# Design review: a helical minibinder for an Amycolatopsis oxidoreductase

The starting design was a 66-residue minibinder that laid two helices against an oxidoreductase from Amycolatopsis. Every structure and outcome described here was computed, and nothing was measured in the laboratory.

Target sequence, possibly one domain of the protein: MNRLGVEPSGTGFLDWTIDGVALRSLVPAEQRTPLFLDDELWREAAVGTLRRLLGGLPGDFDDGRVALLVCPQCGDLGCGAYSVEVVFGDDVVEWRAFGWQTDYEPFDDPEEYRFTGARFERMAYETLLGDLLSNYRA

Starting binder: MSKKKKRRKLLKHLTFNQDLYKKVYKIYKKAKKDGSVSDETIIALEERLDHNKRRIKKIKRDLKKL

Co-folded model of the target and the binder:
């Protein structure tokens, strides 16, 4: 089982961590970030992302995938995002088939990422994301 | 993807970026008037506006190529 977390970024954003390792260090060098921005423009998008990762809203893309890392300047999925399939089991949530996606170009599922997926204990996953959500709903 | 579907997606992204530009510009003008906002914040807002302009310009070029 993997452990999902967050850590402060050197750019003022929060980064996803998998077993204590920054997700952005496990993928190709792109300046993409979780949409956990401190400013009001991104607050609504951050809430949307957290709800999608909890299964409470449809995915970001036509195929149901969710954007984990987006453009820090605009947040537009057409600028390019790293996305995953989120699969809910009874006791496990899986992030799988991590890849680069723009919603108007073919999905590219790169085979050479060090991160291709993760499996989380469902209670721990939902507790983390629920806690993050409460910070935005204050 | 069909040309029709790609055109629809590009128009969606164009609208998104135009709307975002208006919102960021409004925040930028307010921040410029507010003497308590740091120079770093002003520069970051200018960089976001510049990025939005480049995105809008690129999307318009892509639409013309369809």
């Amino acid at each position: 089982m993997n452990r999902l977390g967050v850590e402060p970024s050197g750019t003022g954003f929060l980064d996803w961590t998998i077993d204590g390792v920054a997700l952005r260090s496990l993928v190709p060098a792109e300046q993409r970030t979780p949409l956990f921005l401190d400013d009001e423009l991104w607050r609504e998008a951050a809430v949307g992302t957290l709800r999608r990762l909890l299964g409470g809203l449809p995915g970001d893309f036509d195929d149901g995938r969710v954007a984990l890392l987006v453009c820090p300047q605009c947040g537009d999925l057409g600028c390019g995002a790293y996305s995953v399939e989120v699969v809910f089991g009874d006791d496990v949530v899986e992030w799988r088939a991590f890849g680069w996606q723009t919603d108007y170009e073919p999905f590219d599922d790169p085979e050479e990422y060090r991160f291709t997926g993760a499996r989380f204990e469902r209670m721990a996953y939902e507790t983390l994301l629920g806690d993050l959500l409460s910070n935005y709903r204050a | 993807m069909s040309k029709k579907k790609k055109r629809r997606k590009l128009l969606k992204h164009l609208t998104f970026n135009q709307d975002l530009y208006k919102k960021v510009y409004k925040i930028y003008k307010k921040a410029k008037k507010d003497g308590s906002v740091s120079d770093e914040t002003i520069i970051a807002l200018e960089e976001r506006l510049d990025h939005n302009k480049r995105r809008i310009k690129k999307i318009k070029r892509d639409l013309k190529k369809l």

The site was acidic and made mostly of loops. At the binder's N-terminal end, M1, K6, K9 and L10 gathered around target Y104, while K5 and K9 formed salt bridges with target D62. Further along helix 1, H13 hydrogen-bonded to target D76 and D103, N17 also bonded to D76, and F16 lay against it. Binder L20 met target W42 and C74, and K23 and I27 reached target L41.

From helix 2, R48 paired with target D39 and leaned on W42, H51 rested against target C71, Q73 and C74, and R55 formed a salt bridge with target D76.

## K to P at position 23, T to R at position 41

This design outperformed the start in silico and became the running best. Binder T41 had made no lasting contact, whereas arginine reached target D39 and formed a salt bridge, a plausible source of the gain. P23 kept lysine's contact with target L41, although proline usually strains a helix. Binder R48 also gained contact with target Q73.

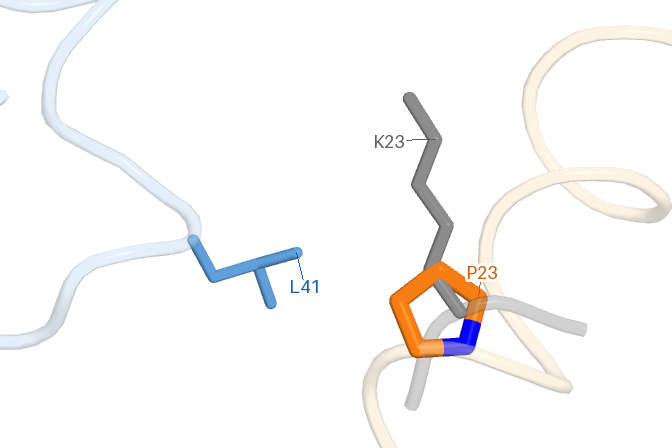
K to P at position 23 beside target L41, with the old side chain gray, the new one orange and target residues blue. These views use one predicted model apiece and draw its polar contacts as dashes; the text goes by what most predictions agree on, which may be fewer bonds.

## H to F at position 13, E to D at position 47

The calculation strongly disfavored this pair and could not place the binder reliably. H13 had hydrogen-bonded to target D76 and D103, which a phenylalanine ring cannot do. Binder E47 had only grazed target Q73, so losing histidine was the likelier cause.

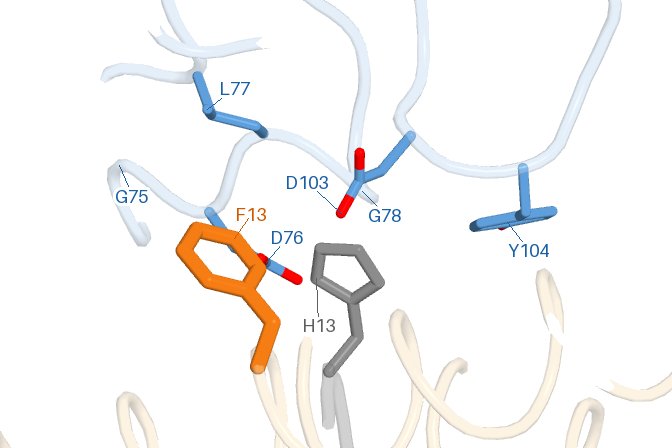
H to F at position 13, superimposed on the earlier pose, near target D76, D103 and Y104.

## L to V at position 10, R to L at position 48

These mutations underperformed the running best by a wide margin, leaving no dependable pose. L10 had rested on target Y104, and valine is shorter and less suited to a helix. Leucine at 48 could not reproduce arginine's bonds to target D39 and the Q73 backbone. Either mutation could have been responsible.

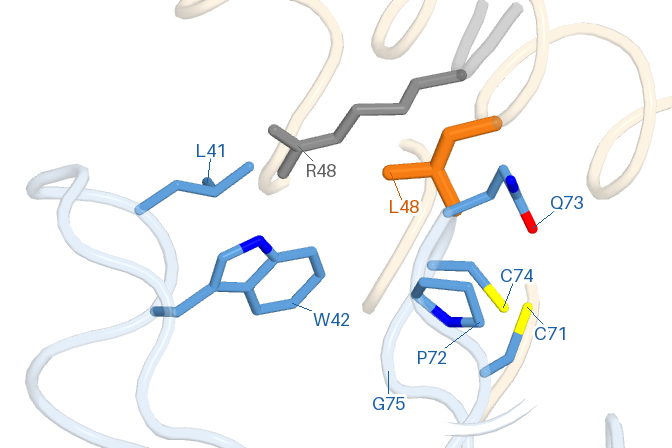
R to L at position 48, overlaid on the earlier pose, near target L41, W42 and Q73.

## F to V at position 16, D to Y at position 62

The design was disfavored by the calculation. F16 had covered target G75 and D76, while the smaller valine reached only D76, suggesting that a ring suited this stretch of loop. The binder's own position 62 merely brushed target Y104 with either side chain.

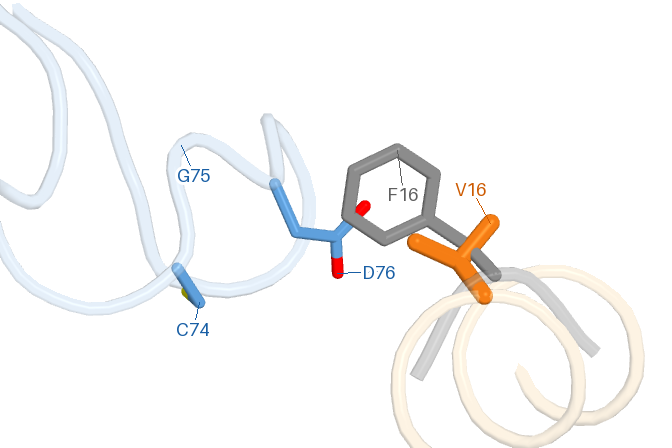
F to V at position 16 beside target C74, G75 and D76.

## R to M at position 41, E to Y at position 47

This combination underperformed in silico. Neutral M41 lost the salt bridge to target D39 and found nothing in its place. Y47 settled against target Q73 more fully than glutamate had, but apparently did not make up for the missing charge pair.

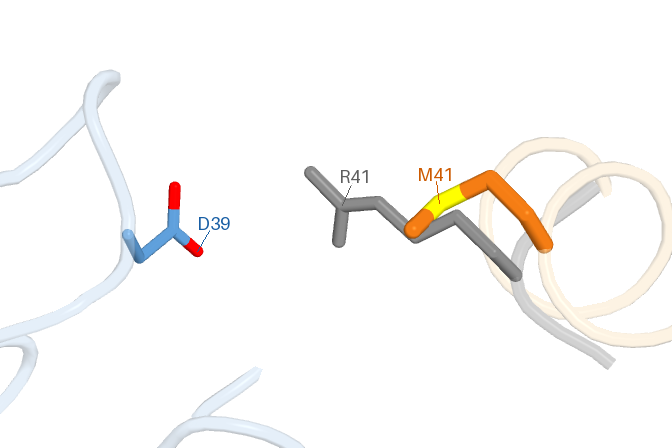
R to M at position 41 near target D39.

## M to I at position 1, R to F at position 48

The calculation heavily disfavored this design, and its placement was uncertain. Binder M1 had touched target Y104. R48 had lain along target W42 and Q73 while bonding to D39, and a rigid ring may have fitted that space poorly, though the mutations were not tested apart.

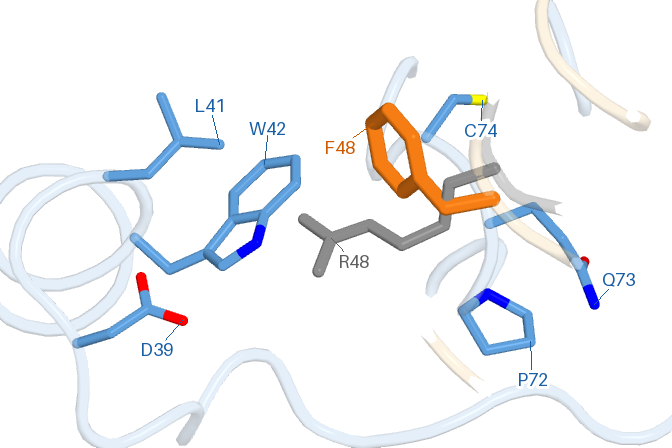
R to F at position 48 among target D39, L41, W42 and Q73.

## K to H at position 9, L to K at position 20

Together these fell far short of the running best in silico, with no trustworthy pose. K9 had bridged target D62 and D103, a role for which histidine is short and usually uncharged. Lysine at 20 put a charge where leucine had met the nonpolar target residues L41, W42 and C74. Both mutations were plausible liabilities.

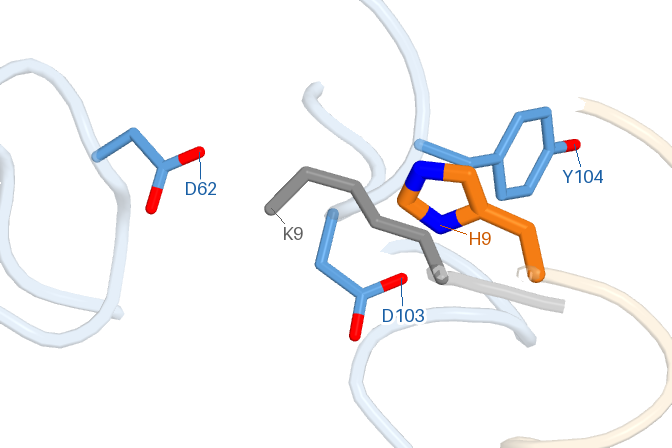
K to H at position 9 near target D62, D103 and Y104.

## H to L at position 13, H to R at position 51

This pair was strongly disfavored, and the model did not settle on a reliable complex. Like phenylalanine, leucine at 13 could not hydrogen-bond to target D76 or D103. Arginine at 51 also replaced a compact ring that had fitted against target C71, Q73 and C74, so the loss could not be assigned to one site.

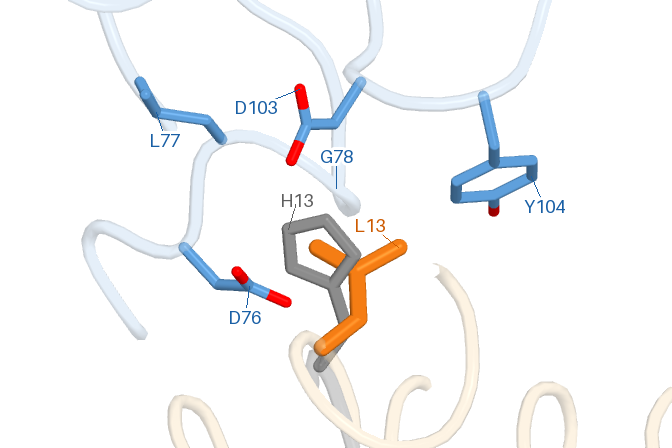
H to L at position 13, superimposed on the earlier pose, near target D76, G78 and D103.

## K to E at position 5, K to Y at position 9

The design underperformed badly in silico. E5 lost the salt bridge to target D62 and brought a like charge near it. Y9 stayed against target D103 and Y104 and bonded to the D103 backbone, but gave up lysine's salt bridges. Binder K6 and L10 also left target Y104, and H13 lost its bond to target D76, suggesting that the lysines had helped seat this end of the helix.

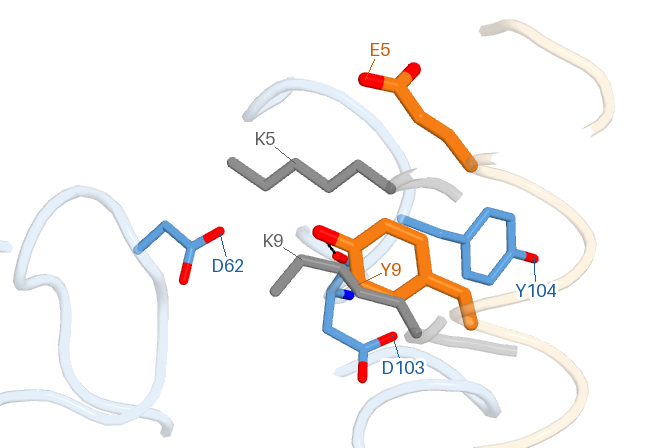
K to Y at position 9 and K to E at position 5, with target D62, D103 and Y104.

## K to Y at position 9, N to Y at position 17

The calculation disfavored these mutations by a large margin and gave no credible placement. Y9 again removed the charge that had paired with target D62 and D103. Bulky Y17 replaced a small amide bonded to target D76, so two separate polar attachments were probably disturbed.

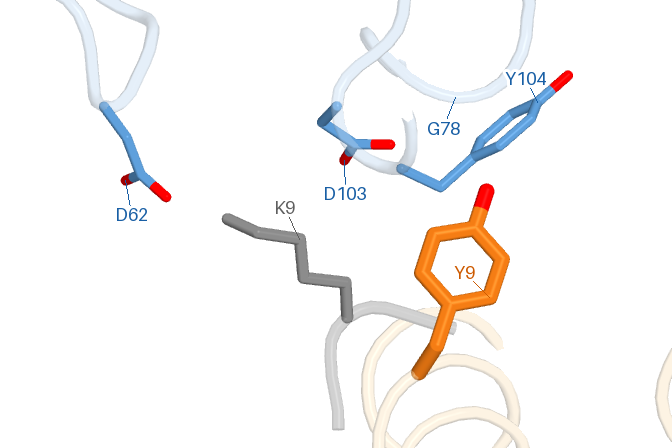
K to Y at position 9 near target D62, G78, D103 and Y104.

## L to V at position 10, V to P at position 24

This design greatly underperformed the running best and could not be positioned with confidence. V10 again shortened a side chain resting on target Y104. Binder V24 had only skimmed target L41, but a proline directly after P23 may have distorted helix 1.

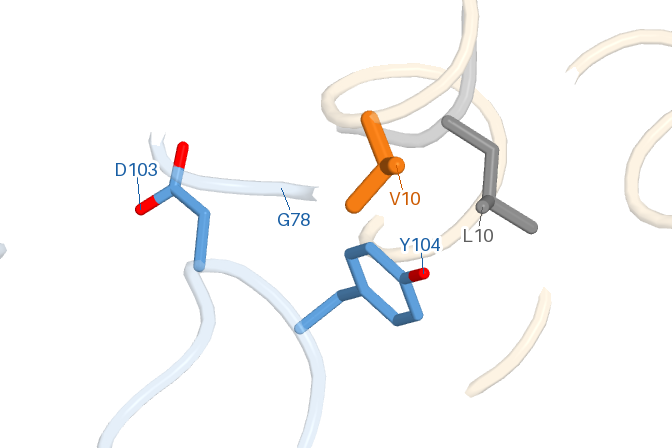
L to V at position 10, overlaid on the earlier pose, near target G78, D103 and Y104.

## K to Y at position 6, F to Y at position 16

The calculation favored this pair, which became the running best. Y6 kept lysine's contact with target Y104, now offering an aromatic partner. Y16 stayed against target D76 and added a hydrogen bond to the C74 backbone, a natural use for a hydroxyl beside an exposed loop. Either or both could have produced the gain.

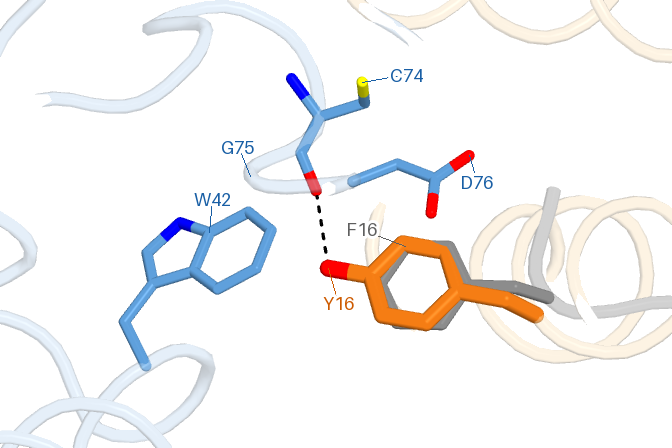
F to Y at position 16 beside target W42, C74, G75 and D76.

## I to V at position 27, R to M at position 48

This design outperformed the running best in silico and replaced it. By then R48 no longer paired with target D39, although binder R41 did. M48 gave up the bond to the target's Q73 backbone but kept contact with W42 and Q73 and added L41. Its flexible, unbranched chain may have fitted where leucine and phenylalanine could not, though those designs had other differences. V27 retained target L41 and also touched E40.

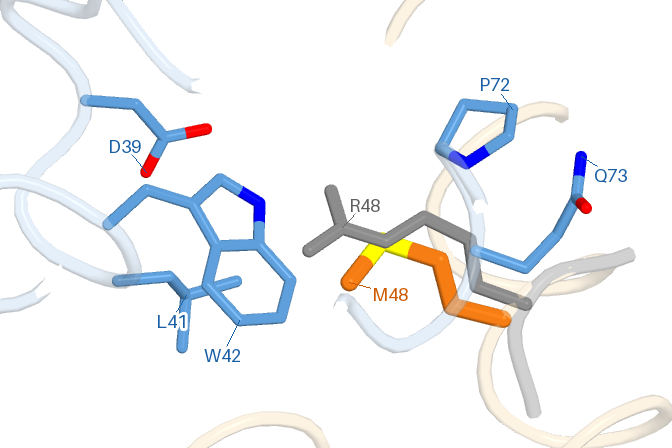
R to M at position 48 among target D39, L41, W42 and Q73.

## Y to T at position 6, K to R at position 9

These mutations were strongly disfavored by the calculation. T6 no longer reached target Y104. R9 kept the salt bridge to target D62, but traded the one with D103 for a backbone hydrogen bond and left Y104. Binder L10 and H13 lost Y104 too, and H13 lost target L77. Preserving the charge had not preserved the cluster.

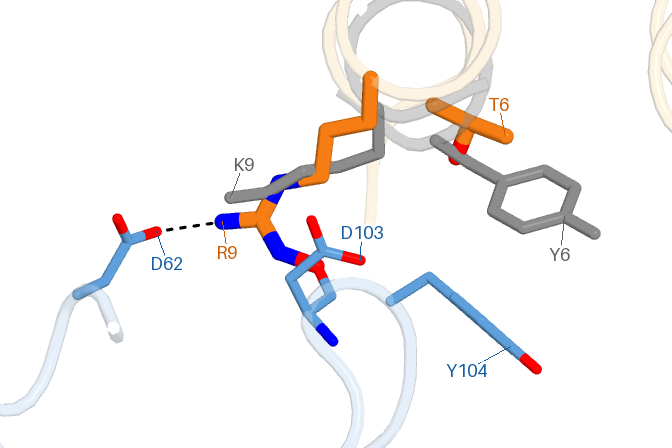
K to R at position 9 and Y to T at position 6, with target D62, D103 and Y104.

## P to M at position 23, H to Y at position 51

The pair underperformed in silico. M23 lay against target L41, which proline by then only grazed. Y51 kept histidine's contacts with target C71, Q73 and C74 and added C79. Contact increased at both sites, so it did not explain the outcome.

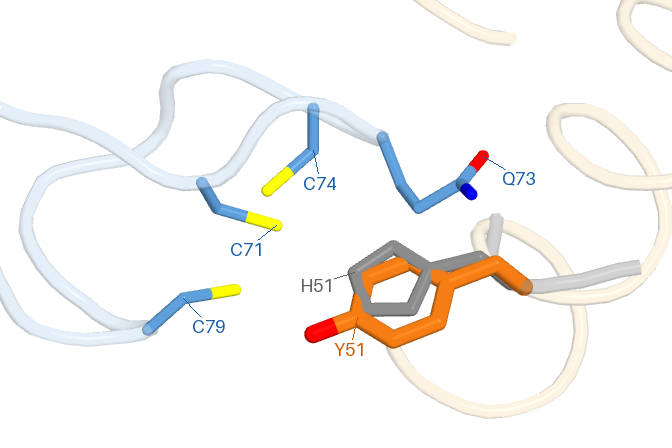
H to Y at position 51 beside target C71, Q73, C74 and C79.

## L to W at position 10, H to S at position 51

The calculation heavily disfavored this design and found no reliable arrangement. Tryptophan may have crowded the space leucine had occupied beside target Y104. Serine was probably too small to cover target C71, Q73 and C74 as histidine had.

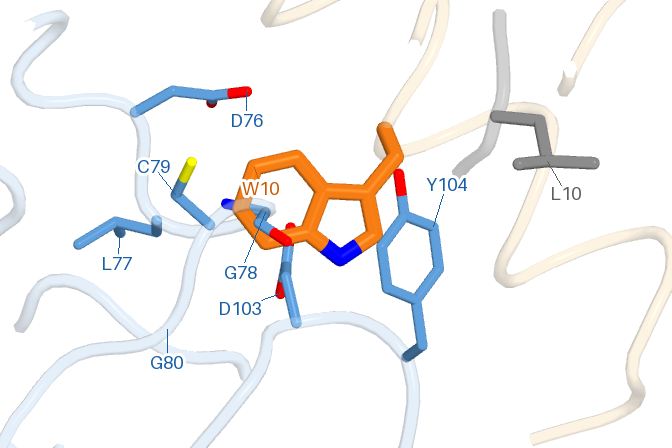
L to W at position 10, superimposed on the earlier pose, near target D76, G78, D103 and Y104.

## M to K at position 1, Y to I at position 16

This variant was disfavored against the running best. K1 lost methionine's contact with target Y104. I16 still touched target D76 but lost G75 and the bond to the C74 backbone, and binder H13 slipped off target L77. As with valine, a branched aliphatic side chain seemed a poor substitute for the ring.

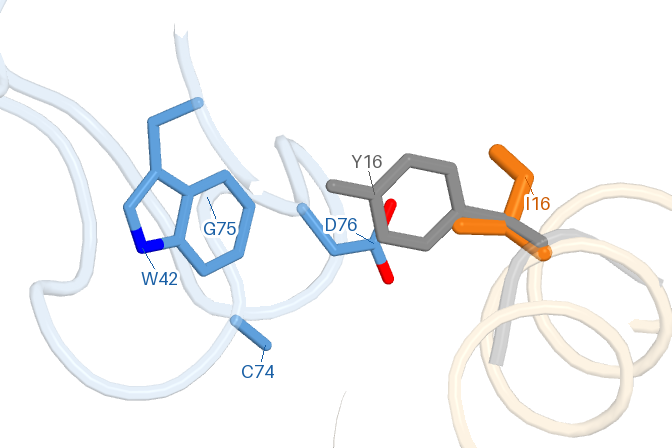
Y to I at position 16 beside target W42, C74, G75 and D76.

## L to S at position 20, R to E at position 41

The design underperformed in silico. Small, polar S20 lost leucine's contacts with target W42 and C74, while E41 replaced the salt bridge to target D39 with a potentially repulsive charge. Binder Y16 also lost target G75, and V27 lost target E40, consistent with a looser fit.

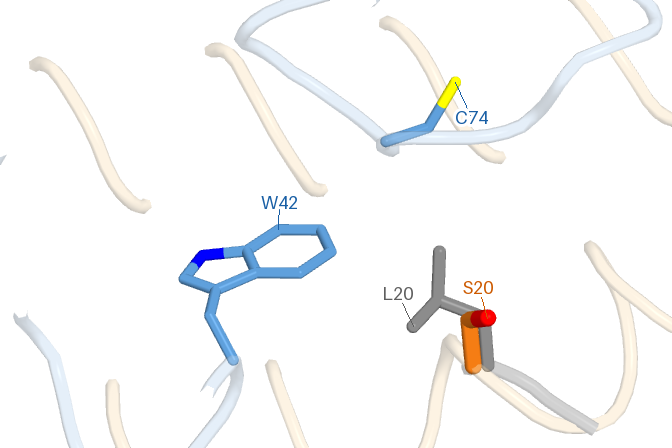
L to S at position 20 near target W42 and C74.

## The best design

The best design carried Y6, Y16, P23, V27, R41 and M48. The calculation favored it far above the start and predicted its interface with confidence.

Final binder: MSKKKYRRKLLKHLTYNQDLYKPVYKVYKKAKKDGSVSDERIIALEEMLDHNKRRIKKIKRDLKKL

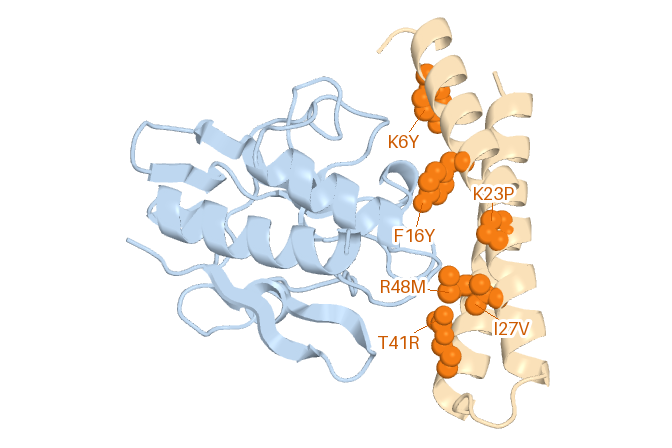
The final complex, with the target pale blue, the binder pale orange and side chains that differ from the start as orange spheres.

## What the predictions favor against this target

Because mutations came in pairs, these preferences are inferences. The predictions favored positive charges facing the target's aspartates: binder K5 and K9 at D62, K9 and K12 at D103, R41 at D39 and R55 at D76. They also favored compact hydrogen-bonding side chains at the center, with binder H13 spanning target D76 and D103 and N17 supporting D76. K12 and R55 were never varied.

Around that polar core, the preferred arrangement enclosed target Y104 with binder M1, Y6, K9 and L10. It placed a tyrosine at 16 against target C74 to D76 and a histidine at 51 against target C71, Q73 and C74. The target's L41 and W42 patch suited medium-sized nonpolar side chains, supplied by binder L20, V24, V27 and M48.

The predictions argued against replacing K9, even with arginine, removing the polar ring at 13, resizing L10 or H51, making position 20 polar, or putting acids at 5 or 41. Leucine and phenylalanine at 48, and consecutive prolines in helix 1, appeared only in strongly disfavored designs. Added contact alone did not guarantee better predicted binding.